User: How can an antibody grip a site that mixes greasy side chains, exposed backbone, positive charges and a polar loop? The target is a DUF493 domain-containing protein from Bacteroidota.

Target: MEPSQFRDLLNENNAWPSVYMFKFICPSDASTIAEVKGLFQGEISDLVMRDSSNGNYVSITIKTRVHDAGEVITYYEKASHIKGLMAL

Starting Fv: VH: QVQLQESGPGLVKPSETLSVTCTVSGGSITDREIFWGWIRQPPGKGLEWIGSINVVGYTNYNPSLKSRVTISVDTSKNQFSLKLSSVTAADTAVYYCARYPAMEEEGDKVLPSRRFDHWGQGTLVTVSS VL: DIQMTQSPSTLSASVGDSVTITCRASQSISTDLAWYQQKPGKAPKLLIYKASTLQSGVPSRFSGSGSGTEFTLTISSLQPDDFATYYCQQTDIRTTTFGQGTKLEIK

Structure prediction before any mutation:
Amino acid sequence: MEPSQFRDLLNENNAWPSVYMFKFICPSDASTIAEVKGLFQGEISDLVMRDSSNGNYVSITIKTRVHDAGEVITYYEKASHIKGLMAL
Amino acid sequence: QVQLQESGPGLVKPSETLSVTCTVSGGSITDREIFWGWIRQPPGKGLEWIGSINVVGYTNYNPSLKSRVTISVDTSKNQFSLKLSSVTAADTAVYYCARYPAMEEEGDKVLPSRRFDHWGQGTLVTVSS
Amino acid sequence: DIQMTQSPSTLSASVGDSVTITCRASQSISTDLAWYQQKPGKAPKLLIYKASTLQSGVPSRFSGSGSGTEFTLTISSLQPDDFATYYCQQTDIRTTTFGQGTKLEIK
């Protein structure tokens, strides 16, 4: 991920602070789902999960308040270490 | 219908940077659930994935190329671009851009249905003195 | 990286034949596999994804099967339009790889 490229895109499309929507495609196991939720430690203003039709994956949508583009980038960097997770 | 069109220089000198741009029409690149990919094919050879990007700038790169590859998006032009640095003759190929959905919705369920479902026509880039 | 190996590299067949092309993954990829058709001078065309799901507009004589490490593309009742090169692709999350291709030639 190119942080400066992403930071510029975030700043062009958002005014800070704001509620930012994170979306993930996550393996459908309890420990991985817990890792994703744990990234957001009480900062979640909305959480929606949708199961895959074959039960192997779940779509996780998390809205949280962020103060700047750097905070968004930090969430994505932390998410990148979770095995099997796709960040959208 | 979504359509993709590559544009690029045709000829690049060794050690320079190869640059190709994909213009998307008939749809928008602002959907975060869609990745936009680059694939290349040396003449007479097979397909090699280069990388992908979505509108928020999340990138995936082929590990064998990632030290030389940058993919970027320009939402105002509905375009995404590839730069490949320090090219050699081995980088001569047809360069394709393609649409890569991360998931497919089926009723109230989702599938991780990653596949390249729409392709550009390709543009040949030759690396030669 | 996950290596994708196709067999055979070249296959000769006649109109009306049924053929099977095999794709093997170096480690399990569940059903995260797609098949593409490519004709000379043209971009690849998606045929099948998730190992067995037929893309809209693709004739039903194309079918895919398999899971884990072994996958097949079967083309029943070959038509002249089916002589092309076929590629498999593993579509796993962080990287994707293509097989080396199988050229289907008219006998």

Advisor: It needs both hydrophobic packing and well-placed polar groups. Initially, VH F35 and V56 cover hydrophobic residues around target L88, while VH E33 and E105 form salt bridges with target K23 and R50. Numbering is sequential along each chain. All structures and binding outcomes here are computational estimates, not measurements.

User: What does the first step, VH R32->Y with G57->F, do?

Advisor: VH R32 hydrogen-bonds to the target's M21 backbone and rests against its L88; VH G57 grazes target M1. The pair underperforms badly in silico. No reliable pose emerges, so neither mutation can be singled out.

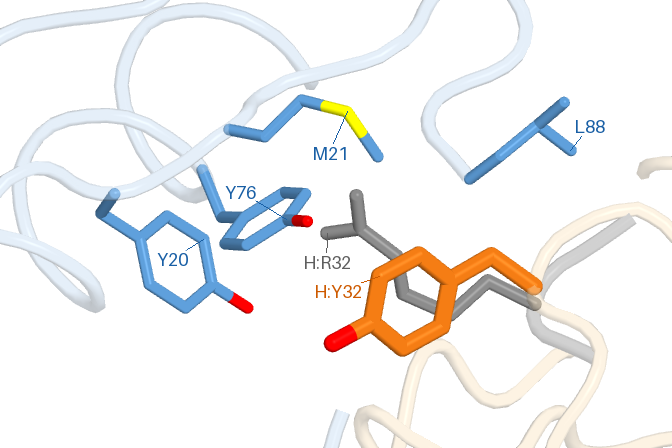
VH R32->Y overlaid on the earlier pose, with the old side chain gray, the new orange, and target Y20, M21, Y76 and L88 blue. In every panel, a dashed line is a polar contact in that particular model; the text counts only contacts that most of the models share.

User: And VH R32->M with Y58->V?

Advisor: This replaces the same arginine and a tyrosine that brushes target A87. Binding is far less likely, by the model. The pose is again uncertain, perhaps because methionine cannot supply arginine's hydrogen bond. The start remains the reference.

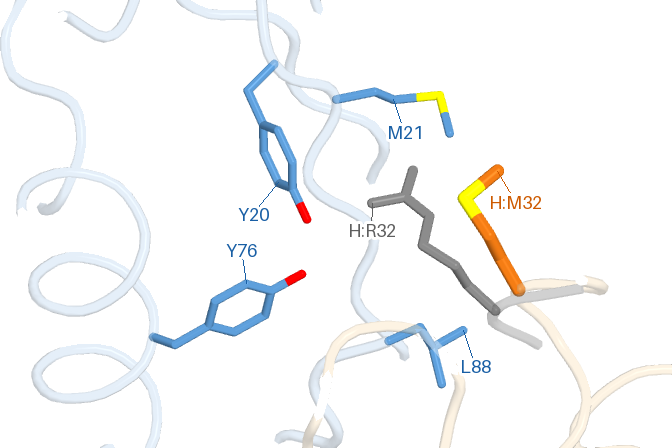
VH R32->M overlaid on the earlier pose, near target M21 and L88.

User: What about VH K109->D?

Advisor: The lysine lies against target D51. The variant is expected to be a much stronger binder and becomes the reference. Aspartate meets target S52 and hydrogen-bonds to the S53 backbone. VH V110 loses its backbone bonds, while framework residues VH V73 and T75 gain bonds to target Q5. A short acceptor probably suits this loop, though the wider shift may also matter.

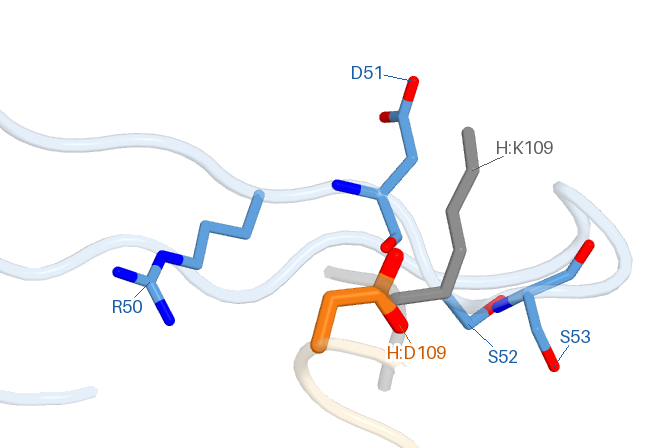
VH K109->D beside target R50, D51, S52 and S53.

User: Does VH E106->R matter?

Advisor: The glutamate has no lasting target contact, and predicted binding is essentially unchanged. Arginine finds no partner either, although VH D108 gains a salt bridge to target R50. The mutation is not kept.

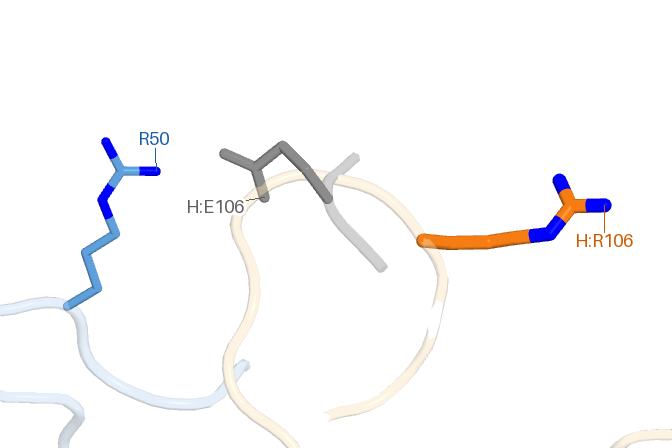
VH E106->R with target R50.

User: How does VH L111->R fare?

Advisor: Leucine skims target S52 and S53. In silico, the variant roughly matches the reference, which stays. Arginine only skims these residues and target N54, apparently adding little.

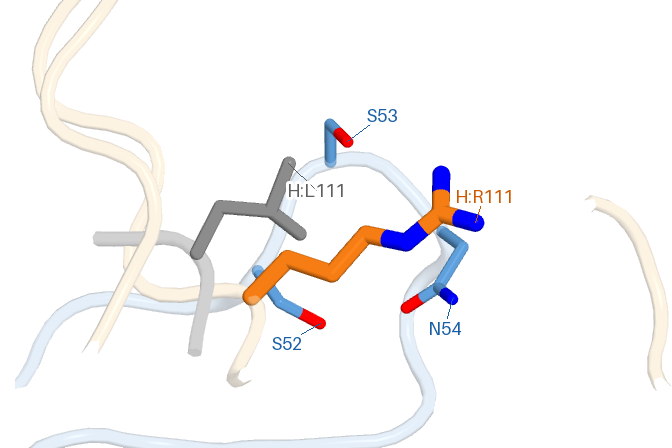
VH L111->R near target S52, S53 and N54.

User: What happens with VH V56->F?

Advisor: Valine nestles among target F6, Y76, A87 and L88. A much weaker binder is expected. Phenylalanine keeps most of those neighbors, but VH R32 loses its bond to target Y76, and VH V73 loses target M1 and Q5. The larger ring probably pushes the surrounding interface out of place.

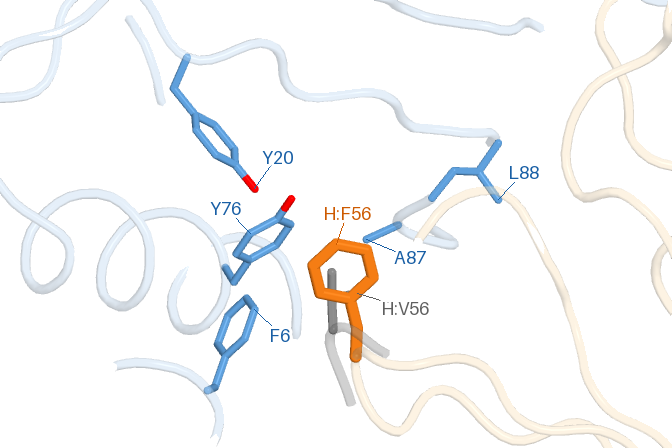
VH V56->F among target F6, Y76, A87 and L88.

User: And VH F35->V with Y58->K?

Advisor: In the reference, the phenylalanine covers target M86 and L88, and the tyrosine covers target L85 and M86. By the model, this variant is far less likely to bind. Neither replacement holds a steady contact, suggesting that this greasy stretch needs at least one of the rings.

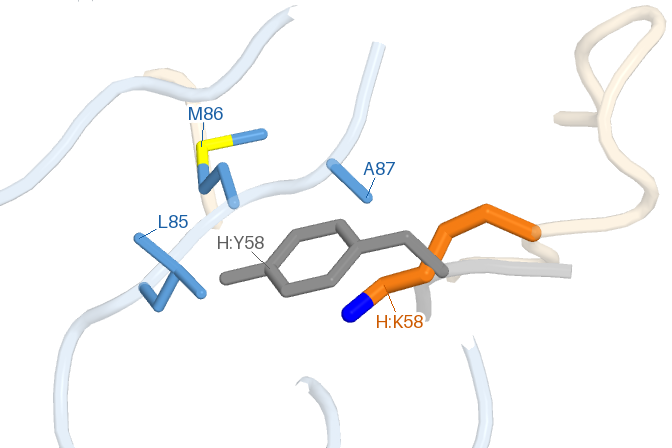
VH Y58->K by target L85, M86 and A87.

User: What of VH T30->E with R32->V?

Advisor: Threonine touches target L9; arginine now hydrogen-bonds to target Y76 and the M21 and L88 backbones. The combination heavily underperforms in silico and has no dependable pose. Losing those bonds is a plausible cause, but the glutamate could contribute.

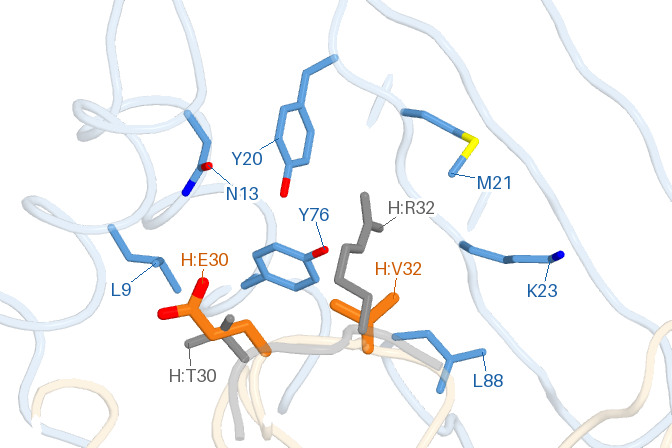
VH T30->E and R32->V overlaid on the earlier pose, near target L9, M21, Y76 and L88.

User: Suppose VH R32->G comes with D109->E?

Advisor: That removes the arginine side chain and lengthens the acid touching target S52 and S53. The result is expected to be a far weaker binder. Its placement is too uncertain to reveal whether glutamate itself is tolerated.

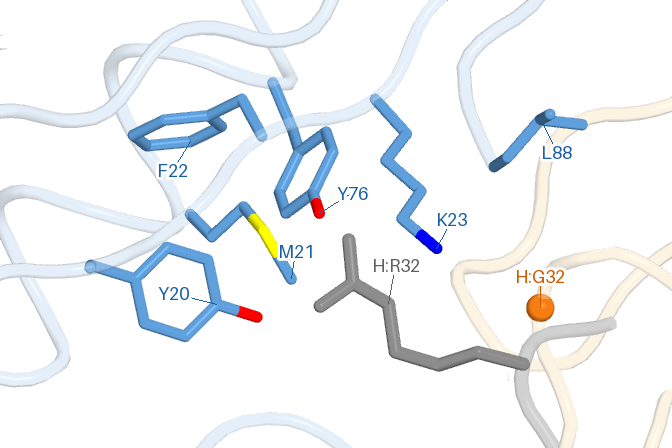
VH R32->G near target M21, Y76 and L88.

User: How about VH R32->F with I53->T?

Advisor: Alongside the hydrogen-bonding arginine, this changes an isoleucine that just reaches target M1. The model makes binding much less likely and settles on no clear pose. Presumably, bulk cannot replace hydrogen-bond donors, though the two mutations are not separated.

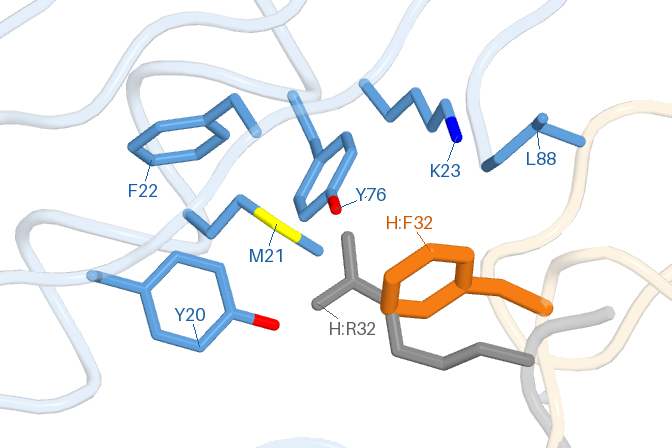
VH R32->F overlaid on the earlier pose, near target M21, Y76 and L88.

User: What do VH V110->T and P112->N do?

Advisor: Valine sits against target R50 and S59, and proline against target I25 and Y57. The pair underperforms in silico. Threonine makes no stable contact, and asparagine turns to hydrogen-bond with target S53. This strand surface seems to prefer nonpolar partners.

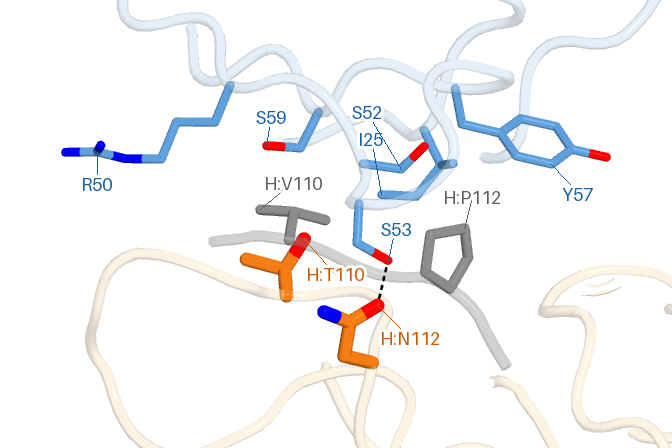
VH V110->T and P112->N with target I25, R50, S53, Y57 and S59.

User: And VH Y58->V alone?

Advisor: The ring lies over target L85 and M86. A weaker binder is expected. Valine touches target A87 instead, and VH V56 loses its packing with target A87 and L88, so the ring probably helps seat this region. The milder setback hints that VH R32->M contributed earlier, albeit on a different reference.

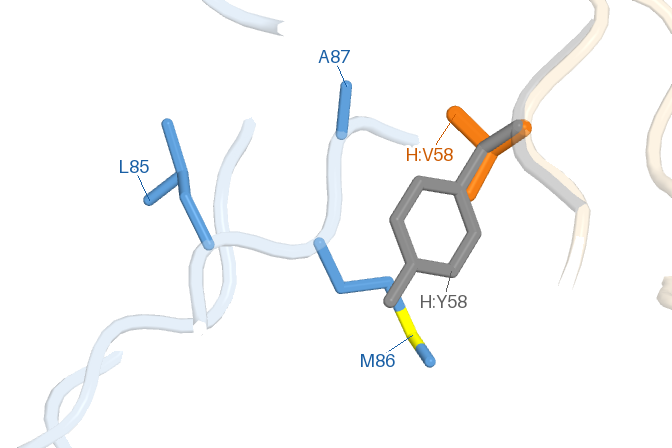
VH Y58->V beside target L85, M86 and A87.

User: What about VH L111->Q with P112->V?

Advisor: Leucine only brushes target S52 and S53, while proline contacts target I25 and Y57. This step outperforms in silico and becomes the reference. Glutamine hydrogen-bonds to target S53, although VH D109 loses its bond there. Valine keeps proline's partners and adds target S52. Matching polar to polar and greasy to greasy probably helps, but neither mutation earns sole credit.

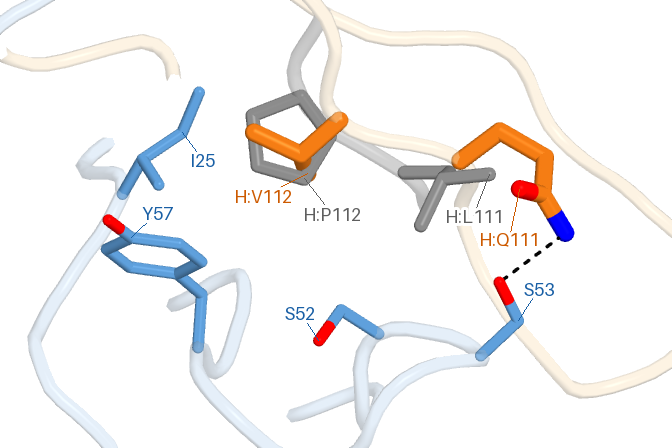
VH L111->Q and P112->V with target I25, S52, S53 and Y57.

User: How does VH V56->Y with VL D32->S compare?

Advisor: The valine occupies the hydrophobic patch around target F6, and the aspartate hydrogen-bonds to target N54. Binding becomes far less likely, by the model. Serine scarcely reaches target N54. Tyrosine packs as phenylalanine does, and VH R32 again loses its bond to target Y76, consistent with crowding.

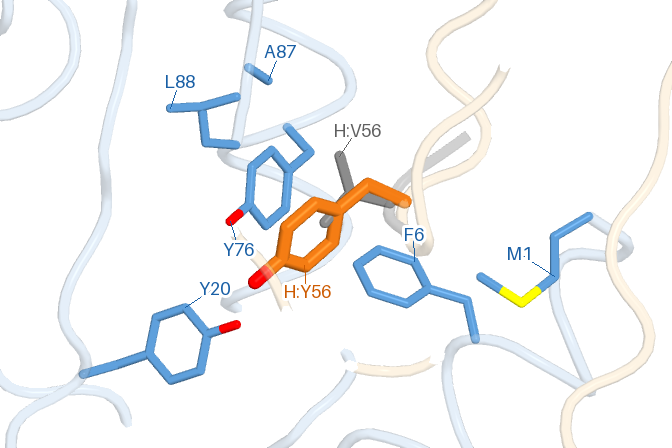
VH V56->Y among target F6, Y76, A87 and L88.

User: And VH R32->K with E105->D?

Advisor: Arginine bonds to target M21, Y76 and L88; glutamate packs and pairs with target R50. Expected binding is about level, so the reference stays. Lysine hydrogen-bonds to target Y20 and leans on target L88, while aspartate preserves the salt bridge. A long, positive donor may be what VH position 32 needs.

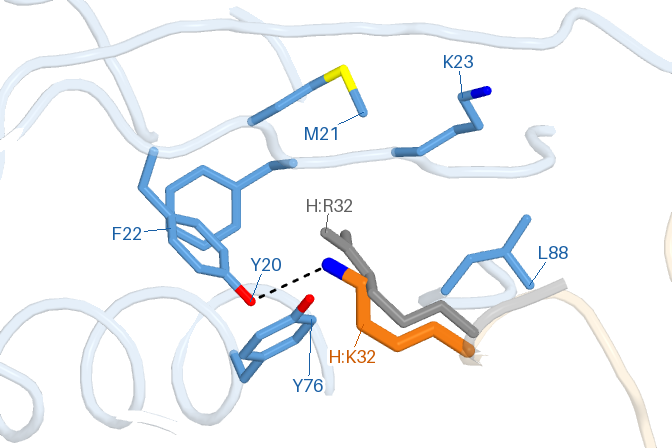
VH R32->K near target Y20, M21, Y76 and L88.

User: What comes of VH R114->M with VL S30->Y?

Advisor: The arginine has no persistent target contact, and the serine grazes target N54. Together the mutations are expected to give a stronger binder, and both are carried forward. Tyrosine spreads over target S53 and N54, while VH E106 and V110 gain bonds to target S53. Better loop coverage is a likely reason, though methionine, also without steady contact, could act indirectly.

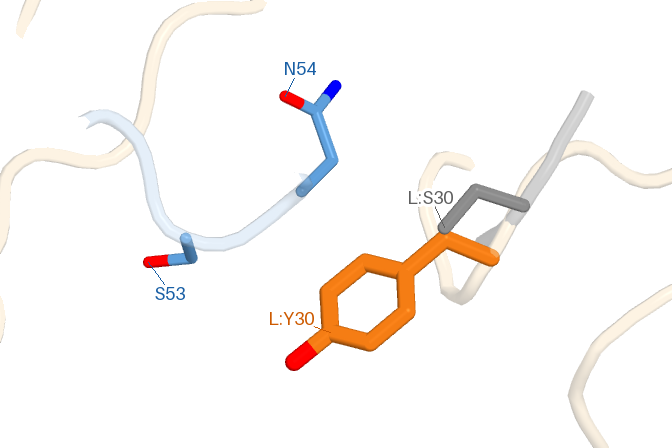
VL S30->Y beside target S53 and N54.

User: And VH Y58->F with VL R94->A?

Advisor: The tyrosine now contacts target M86 and A87; the arginine touches target Y57 and bonds to the target's G84 backbone. The variant performs about equally in silico and is not adopted. Phenylalanine covers target L85 through A87, suggesting that the ring matters more than its hydroxyl. Alanine hardly reaches target Y57, so a gain and a loss could also be cancelling.

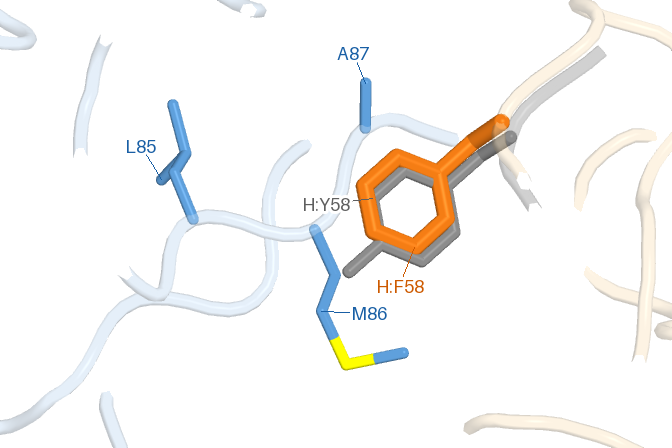
VH Y58->F by target L85, M86 and A87.

User: Which design is best overall?

Advisor: The one carrying VH K109->D, L111->Q, P112->V and R114->M with VL S30->Y. It far outperforms the start in silico, with a confidently predicted interface.

Final Fv: VH: QVQLQESGPGLVKPSETLSVTCTVSGGSITDREIFWGWIRQPPGKGLEWIGSINVVGYTNYNPSLKSRVTISVDTSKNQFSLKLSSVTAADTAVYYCARYPAMEEEGDDVQVSMRFDHWGQGTLVTVSS VL: DIQMTQSPSTLSASVGDSVTITCRASQSIYTDLAWYQQKPGKAPKLLIYKASTLQSGVPSRFSGSGSGTEFTLTISSLQPDDFATYYCQQTDIRTTTFGQGTKLEIK

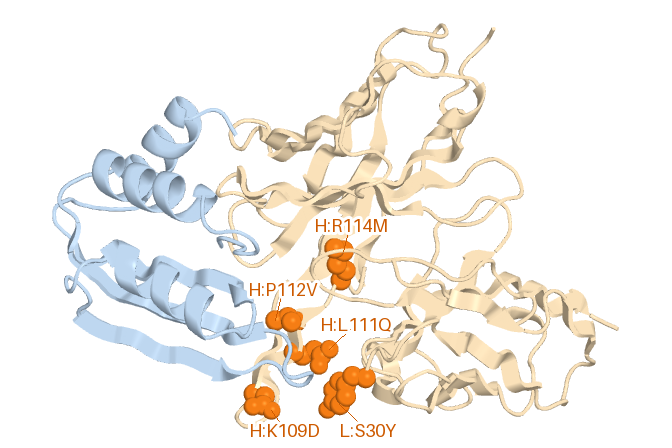
The final complex, with the target pale blue, the binder pale orange and side chains that differ from the start as orange spheres.

User: What does this target want from a binder?

Advisor: Around target Y20, M21 and Y76, the predictions favor a long, positive hydrogen-bond donor at VH 32, although every mutation there has a companion. For the hydrophobic surface around target F6, M86 and L88, they favor a compact valine at VH 56 and aromatic rings at VH 35 and 58. VH E33 pairs with target K23 in both the starting and final models, but is untested.

Along the target's strands, nonpolar side chains are preferred at VH 110 and 112. At its S52 to N54 loop, the predictions favor aspartate at VH 109, the only gain isolated to one mutation, and less certainly glutamine at VH 111 and tyrosine at VL 30. They argue against uncharged replacements at VH 32, large rings at VH 56, stripping the aromatic cover, and making VH 110 and 112 both polar.